# Tuning a nanobody against a DUF2283 protein

The starting design is a nanobody modelled against a bacterial DUF2283 domain-containing protein.

Target sequence: MKITYDSQADALYIGLRDTQAHDNVDIEEGVSADLDTAGHVIGFEILDASKRLTPAELHSLHVENLTILPGDEAARVP

Starting nanobody: DVQLQASGGGSVQAGGSLRLSCVASQNISIFSLVGWYRQVPGSQRERVALIGSRRIDYAGSVEGRFTISRDNAKNSIYLQMNNLKPEDSAVYYCRARNQLAYWGQGTQVTVSS

Structure prediction before any mutation:
């Protein structure tokens, strides 16, 4: 799972699978899902991310109840 | 690698019209979302219009005045801008993405009162 932020678009992307999206559908204003050819969600885009999250939330990632892999990059980024 | 070339900017009087074009170096049908952003100096880029396979999204400040379209056969994305206002003056950038996003070079739009 890969999380990226396009600071020029103010767009947060949460990639669940590293594959090509075939389609994009609205969830709500500024929030959409990318789908594969079978209709499964492979990623989410959140527009106006700095208007939805506090600066602390935008600059950090908190992962709970993860029981494997110490290399999970879910750690908070200052 | 994807290259995007934006064009069609210029100077017009308030109330005028311009049509922006963005040509991709590859087939734009591979992108799940394409569109236009604009930027004034000192600010972040502002969403203007987005178009996917089945949806179109406009910023409230341009709805009813701007129309986005795409022509997959020409690998092109268009923005028809009508009833232009001085506050529409900005550098306009096209953006195309699948999971990874690509930006075009900007094209300047200047609207004088």
């Amino acid at each position: 799972m890969k999380i990226t932020y396009d600071s020029q678009a103010d767009a947060l992307y949460i990639g669940l699978r590293d594959t090509q999206a075939h389609d994009n559908v609205d969830i709500e204003e500024g929030v959409s899902a990318d789908l594969d050819t079978a209709g499964h969600v492979i990623g989410f885009e959140i527009l106006d991310a700095s208007k939805r999250l506090t600066p602390a939330e935008l600059h950090s990632l908190h992962v709970e109840n993860l029981t494997i892999l110490p290399g999970d990059e879910a750690a908070r980024v200052p | 690698d994807v290259q995007l070339q934006a064009s069609g900017g210029g100077s017009v009087q308030a109330g005028g019209s311009l049509r922006l074009s963005c040509v991709a170096s590859q087939n734009i049908s591979i992108f799940s979302l394409v569109g236009w952003y604009r930027q004034v100096p000192g600010s972040q880029r502002e969403r203007v219009a987005l178009i996917g396979s089945r949806r179109i999204d406009y910023a409230g400040s341009v709805e009813g005045r701007f129309t986005i379209s795409r022509d997959n056969a020409k690998n092109s994305i268009y923005l028809q801008m009508n009833n232009l206002k001085p506050e529409d003056s900005a550098v306009y950038y096209c953006r195309a993405r699948n999971q990874l996003a690509y930006w075009g070079q900007g094209t300047q739009v200047t609207v004088s009162s």

Residues are numbered sequentially along each chain, not by an antibody scheme. All structures, and the effects of all mutations, are computed rather than measured.

The nanobody sits on an acidic surface of strands and loops. Its CDR3 arginines, Arg95 and Arg97, form salt bridges among the target's Asp6, Asp34 and Glu45, while its CDR2 residues Arg54 and Arg55 pair with target Asp23 and Asp26. The nanobody's Asn98 and Gln99 hydrogen-bond to the target loop from Arg17 to Ala21, and its framework meets the loop around target Gln8. Each step mutates the working design, the best so far, which begins as this one.

## Step 1: R54L and R55K

Problem: What happens when the CDR2 arginines become leucine and lysine?

Solution: Predicted affinity holds about level, so the working design stays. Lys55 preserves the salt bridge to target Asp26 and the hydrogen bond to target Asn24. Leu54 merely rests against target Asp23, suggesting that the salt bridge it gives up is dispensable.

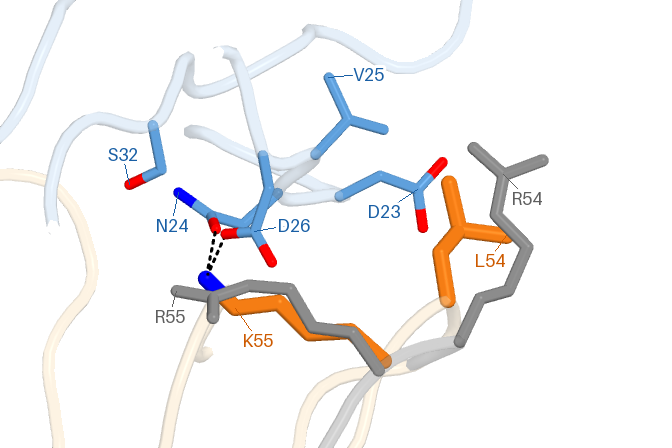
R54L and R55K near target Asp23, Asn24 and Asp26, with old side chains gray, new ones orange and target residues blue. These views use one predicted model apiece and draw its polar contacts as dashes; the description keeps to bonds found in a majority of the models.

## Step 2: R97Y and N98D

Problem: How do tyrosine and aspartate fare in CDR3?

Solution: They are predicted to impair binding and are dropped. The variant cannot be placed reliably on the target. Tyrosine cannot reproduce Arg97's salt bridges to target Asp34 and Glu45, and aspartate brings negative charge to an acidic surface, so either could contribute.

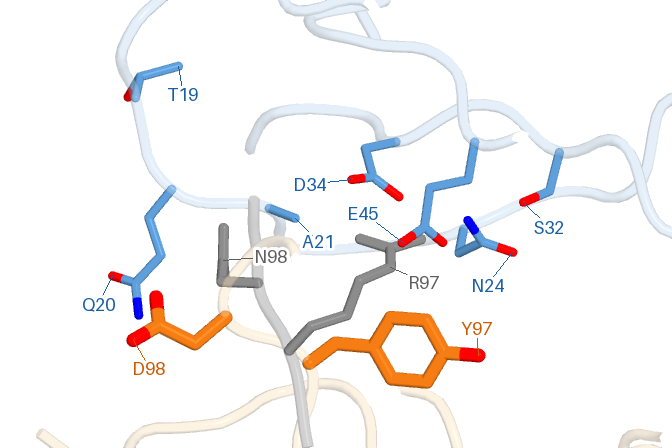
R97Y and N98D with target Gln20, Ala21, Asp34 and Glu45.

## Step 3: S32T, R54K and Q99N

Problem: Do conservative mutations across the three CDRs matter?

Solution: The variant scores about even with the working design and is not adopted. Thr32 trades a hydrogen bond to target Asp34 for packing against that residue and Ala21. Lys54 only grazes target Asp23, and the shorter Asn99 still touches target Tyr13 but loses the backbone bonds to Arg17 and Thr19. These polar contacts appear to cost little overall.

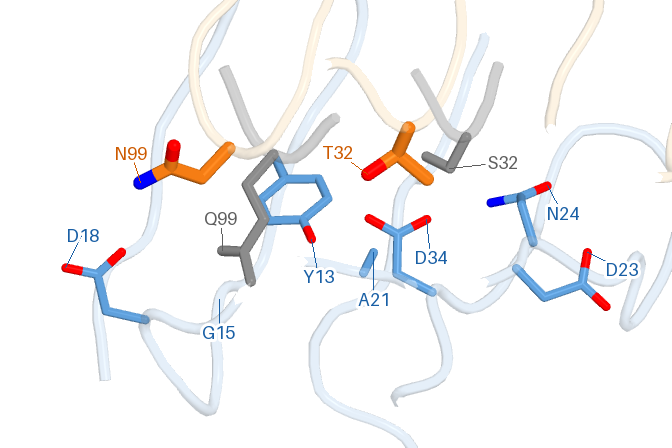
Q99N and S32T with target Tyr13, Ala21 and Asp34.

## Step 4: R95Y and Q99Y

Problem: What do tyrosines at CDR3 positions 95 and 99 do?

Solution: The pair is expected to reduce affinity and is discarded. No dependable binding arrangement emerges. Removing Arg95's charge from beside target Asp6 and Glu45 may be responsible, as may crowding target Tyr13 with a ring at position 99.

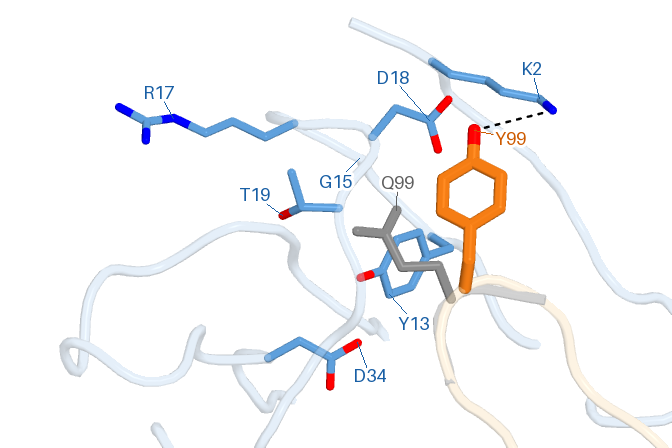
Q99Y with target Tyr13, Arg17 and Thr19.

## Step 5: S53A and R97E

Problem: How does alanine in CDR2 combine with glutamate in CDR3?

Solution: Predicted affinity falls, and neither is kept. Docking becomes uncertain. Alanine lacks the hydroxyl that bonded to target Asp23, and Glu97 would face the like charges of target Asp34 and Glu45.

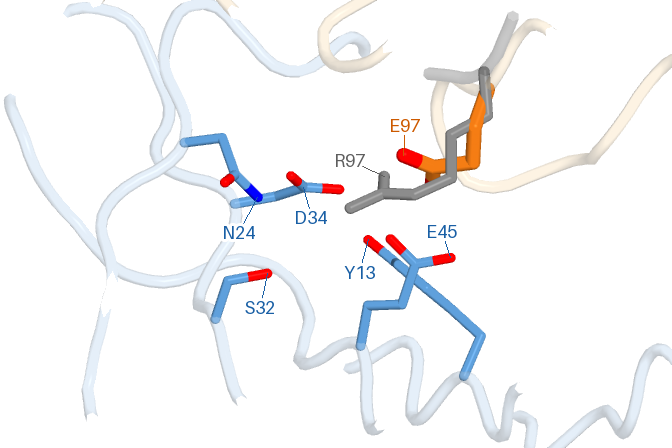
R97E with target Tyr13, Asp34 and Glu45.

## Step 6: R97E and N98H

Problem: What if Glu97 comes with a neighbouring histidine?

Solution: This variant scores below the working design, which stands. It too lacks a trustworthy placement. Histidine may disturb Asn98's fit against target Gln20 and Ala21, but the charge reversal shared with step 5 is the simpler inference.

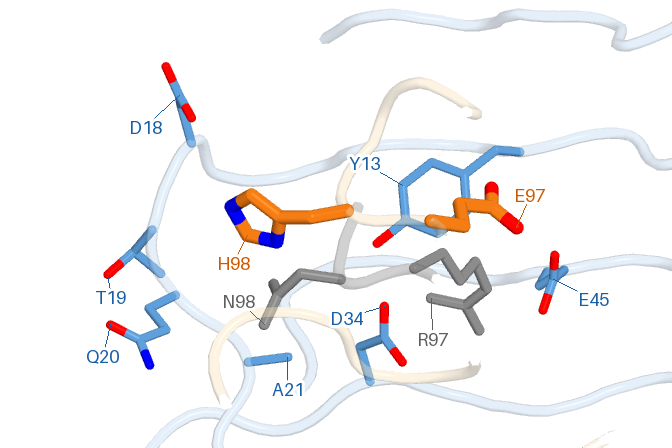
R97E and N98H with target Gln20, Ala21, Asp34 and Glu45.

## Step 7: S53E and R97E

Problem: What follows from glutamate in both CDR2 and CDR3?

Solution: The mutations are expected to hurt and are set aside. The modelled complex is unreliable, plausibly because acids now replace the groups that bonded to the target's Asp23, Asp34 and Glu45.

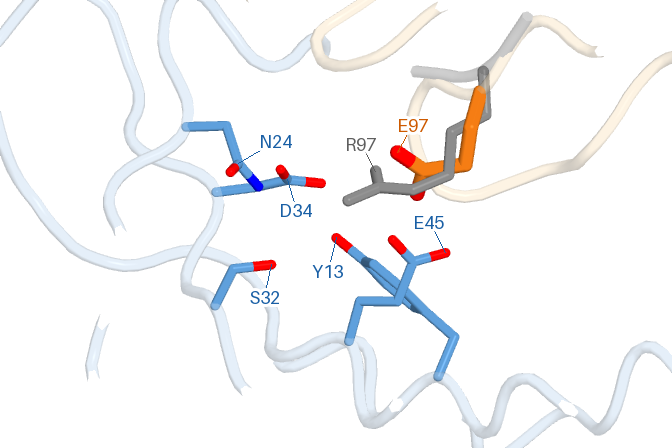
R97E beside target Asp34 and Glu45.

## Step 8: N98D and A101V

Problem: How does CDR3 respond to Asp98 paired with Val101?

Solution: Predicted binding is essentially unchanged, as is the working design. Asp98 lets go of target Gln20 and Ala21, Val101 remains marginal to target Asp6, and the framework gains contacts with target Gln8 and Asp10. Since Asp98 is tolerated here, R97Y becomes the likelier cause in step 2.

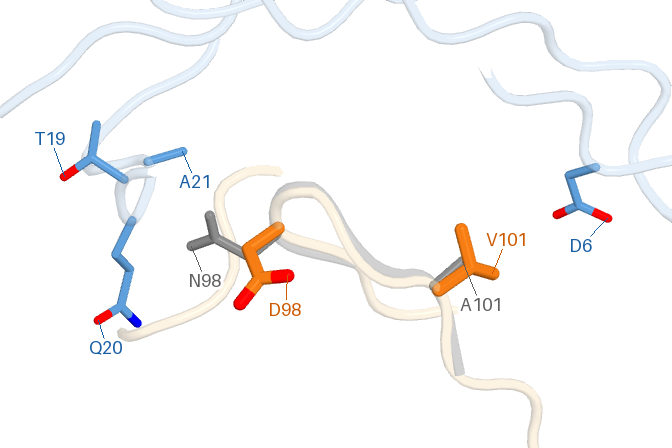
N98D and A101V with target Asp6, Gln20 and Ala21.

## Step 9: S53H and R54S

Problem: What is the effect of histidine and serine in CDR2?

Solution: They make little predicted difference and are not retained. His53 reaches the backbone of target His22, and both new residues hydrogen-bond to target Asp23. Neutral polar contacts seem able to stand in for Arg54's salt bridge.

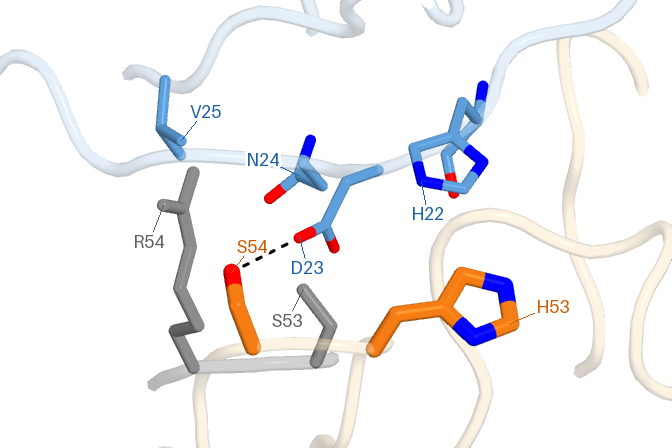
S53H and R54S with target His22 and Asp23.

## Step 10: S32N and R55N

Problem: What does asparagine do at CDR1 position 32 and CDR2 position 55?

Solution: Predicted affinity rises, and this becomes the working design. Asn32 keeps the hydrogen bond to target Asp34, while Asn55 replaces the salt bridge to target Asp26 with a hydrogen bond. The nanobody's Ser53 now bonds to the backbone of target Asn24, and its Arg54 touches target Val25. CDR2 may sit more snugly along this strand, though neither mutation can be credited alone.

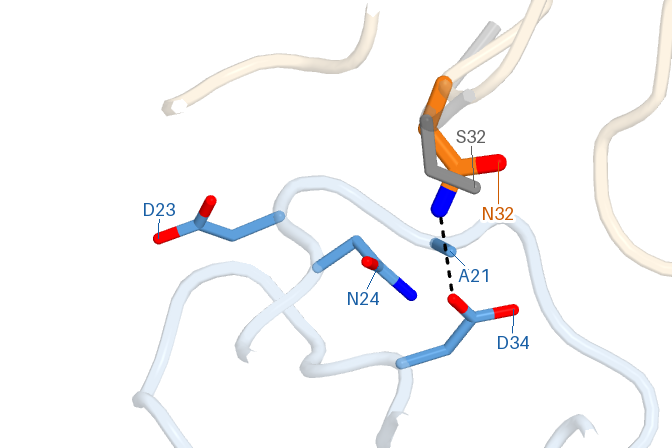
S32N with target Ala21, Asp23 and Asp34.

## Step 11: F31Y and S53G

Problem: How do a CDR1 tyrosine and a CDR2 glycine affect the design?

Solution: Together they are expected to reduce affinity, so both are dropped. Position 31 has no lasting target contact either way. Gly53 loses serine's hydrogen bonds to target Asp23 and Asn24 and may loosen the loop, making it the likelier cause.

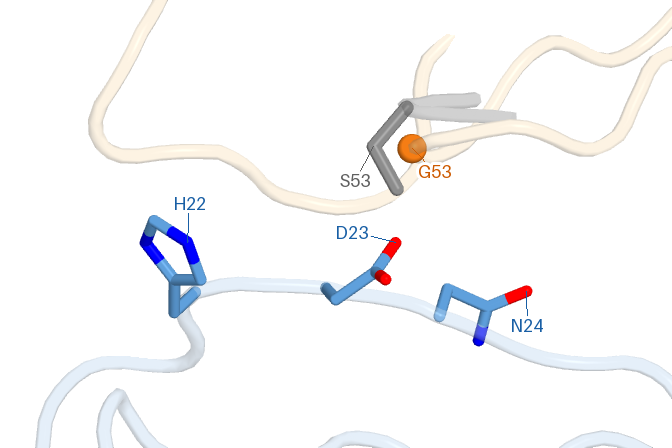
S53G with target His22, Asp23 and Asn24.

## Step 12: I30S, N32V and S53K

Problem: What comes of serine and valine in CDR1 with lysine in CDR2?

Solution: The trio is predicted to improve binding and is carried forward. Val32 gives up the bond to target Asp34 to nestle against Ala21, His22 and Asp23. Lys53 hydrogen-bonds to target His22, the nanobody's Asn55 adds bonds to target Asn24, and position 30 stays peripheral. Compact packing and added positive charge near an acidic strand could both contribute.

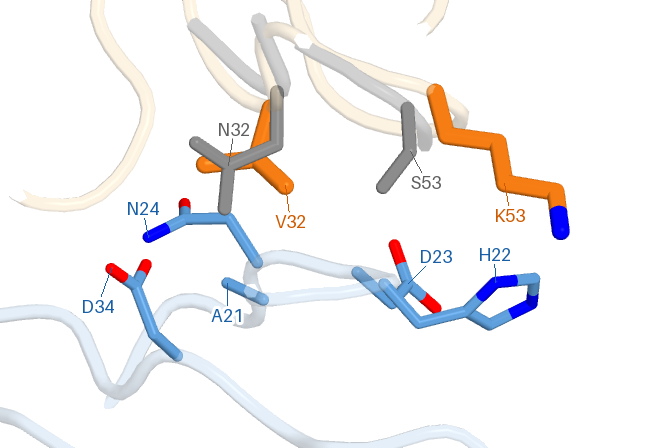
N32V and S53K with target Ala21, His22, Asp23 and Asp34.

## Step 13: V32R and N55R

Problem: How do arginines fare at positions 32 and 55?

Solution: Predicted affinity falls sharply, and the working design stays. Arg32 and Arg55 do form salt bridges, to target Asp34 and Asp26 respectively, but the nanobody's Asn98 loses contacts with target Gln20 and Ala21. The long Arg32 may intrude on CDR3's space. Asn98 lost those contacts harmlessly in step 8, however, so they do not fully explain the drop.

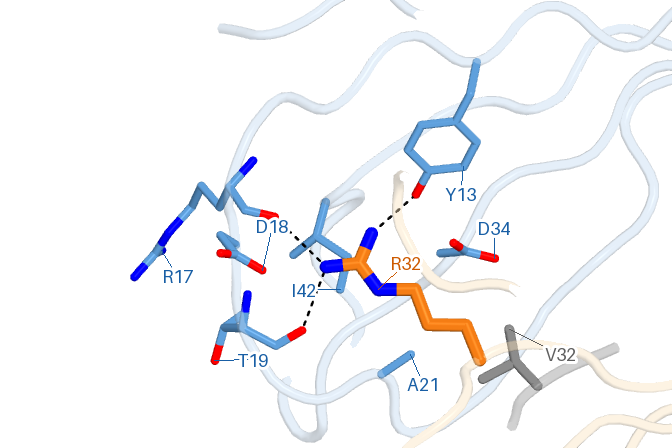
V32R with target Tyr13, Thr19, Ala21 and Asp34.

## Step 14: L50E and L100M

Problem: What do glutamate in CDR2 and methionine in CDR3 bring?

Solution: The variant scores above the working design and replaces it. The mutated residues' contacts do not explain why: Glu50 lies near the like-charged target Glu45, and Met100 makes no stable target contact. Elsewhere, framework Gln44 gains contacts with target Tyr5, Ser7 and Asp10, while salt bridges to target Asp6 and Asp48 disappear, hinting at a small shift in seating.

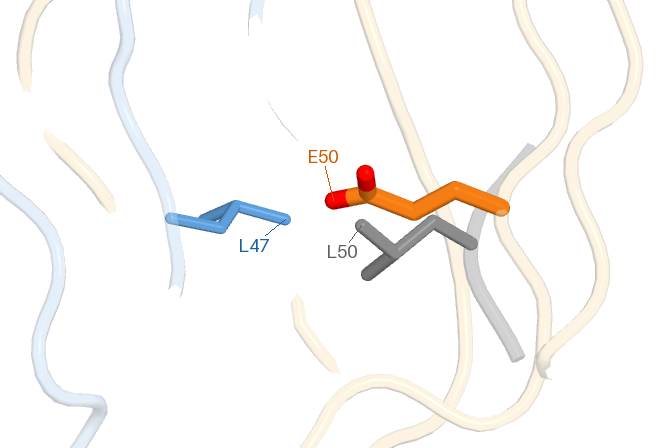
L50E with target Leu47.

## Step 15: R97T and N98R

Problem: What if the CDR3 arginine moves from position 97 to 98?

Solution: The move is expected to hurt greatly and is not kept. No credible docking remains. Net charge is preserved, so Arg97's exact position beside target Asp34 and Glu45 may matter, although Arg98 could also disrupt the fit.

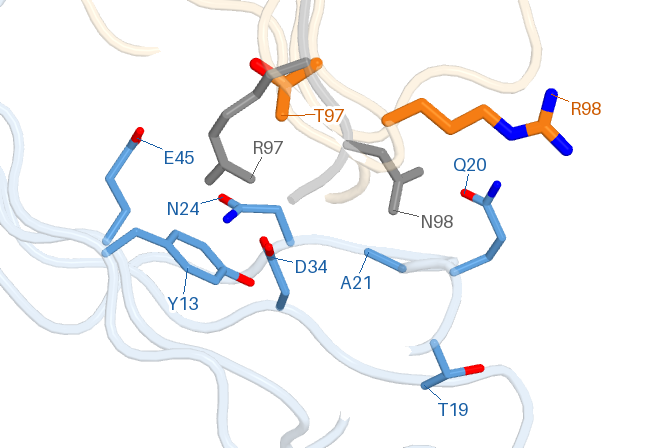
N98R and R97T, with the variant laid onto the earlier design's pose, near target Gln20, Ala21, Asp34 and Glu45.

## Step 16: V32G and R54I

Problem: How does glycine in CDR1 combine with isoleucine in CDR2?

Solution: This pair scores far below the working design and is discarded. Its position on the target is unresolved. Glycine removes Val32's packing against target Ala21, Asp23 and Asn24. Earlier replacements of Arg54 were tolerated, which points toward V32G, though branched isoleucine might also strain CDR2.

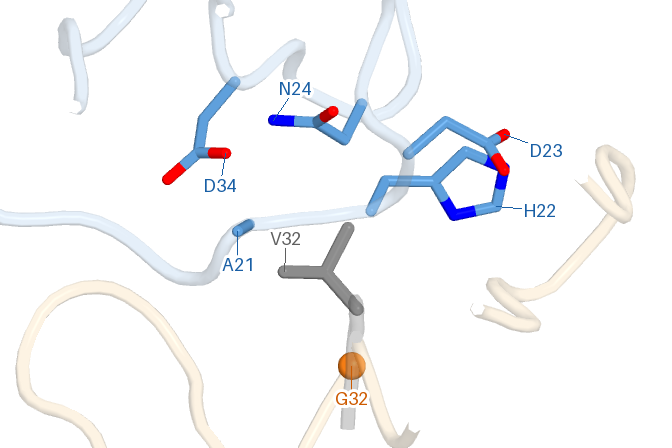
V32G with target Ala21, Asp23 and Asn24.

## Step 17: V32K, L33N and R97N

Problem: What results from lysine and asparagine in CDR1 plus asparagine in CDR3?

Solution: They are predicted to impair binding severely, and none is adopted. The complex cannot be modelled with confidence. The mutations remove the nonpolar side chains lying against target Asn24 along with Arg97's salt bridges, so the causes cannot be separated.

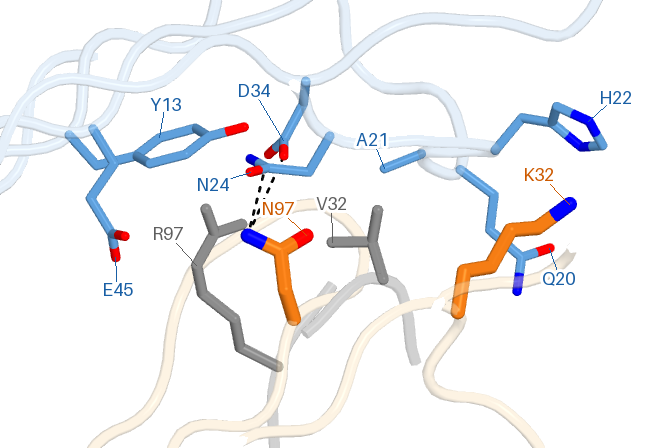
V32K and R97N with target Ala21, Asn24, Asp34 and Glu45.

## Step 18: L33Y and R97E

Problem: How does Tyr33 in CDR1 fare alongside Glu97?

Solution: Predicted affinity falls steeply, leaving the working design in place. The variant finds no convincing placement. Tyrosine may crowd target Asn24, but repulsion from target Asp34 and Glu45 would fit every Glu97 variant tried.

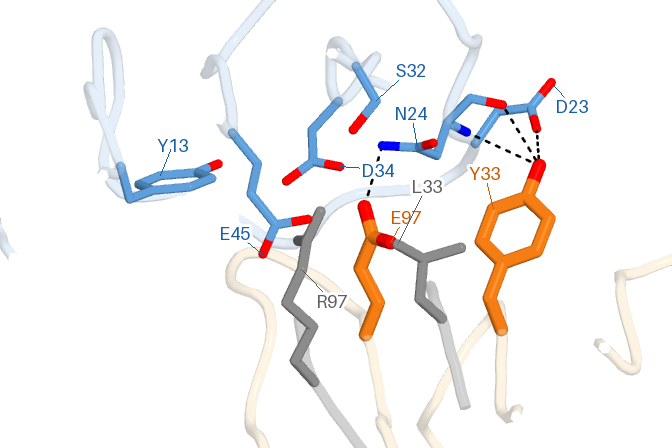
R97E and L33Y with target Asn24, Asp34 and Glu45.

## The final design

The best design comes from step 14 and carries I30S, S32V, L50E, S53K, R55N and L100M relative to the start. It scores far above the starting nanobody, with a moderately confident predicted interface.

Final nanobody: DVQLQASGGGSVQAGGSLRLSCVASQNISSFVLVGWYRQVPGSQRERVAEIGKRNIDYAGSVEGRFTISRDNAKNSIYLQMNNLKPEDSAVYYCRARNQMAYWGQGTQVTVSS

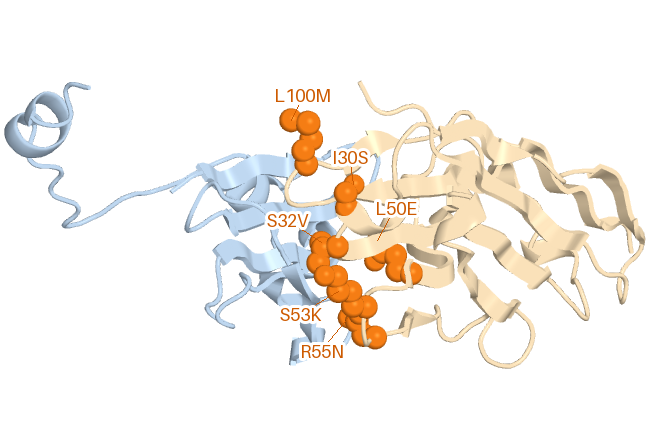
The whole final complex, with the target pale blue, the nanobody pale orange and side chains that differ from the start as orange spheres.

## What this target wants from a binder

The predictions most consistently favor arginine at nanobody position 97, bridging target Asp34 and Glu45. Every variant lacking it loses a reliable placement, though each also carries another mutation. Arg95 beside target Glu45 looks worth keeping on thinner evidence.

Along the target's Ala21 to Asp26 stretch, they favor a compact side chain such as valine at nanobody position 32, a hydrogen-bonding one such as lysine at 53, and asparagine at 55. The nanobody's Leu33, Asn98 and Gln99 and its framework Gln44, Arg45 and Trp103 complete the interface, with some latitude at 54, 98 and 99. Glu50 and Met100 are favored as a pair, for unclear reasons.

The predictions argue against replacing Arg97, especially with an acid, against glycine at 32 or 53, and against long basic side chains at 32. Even on this acidic target, extra salt bridges do not guarantee better predicted binding.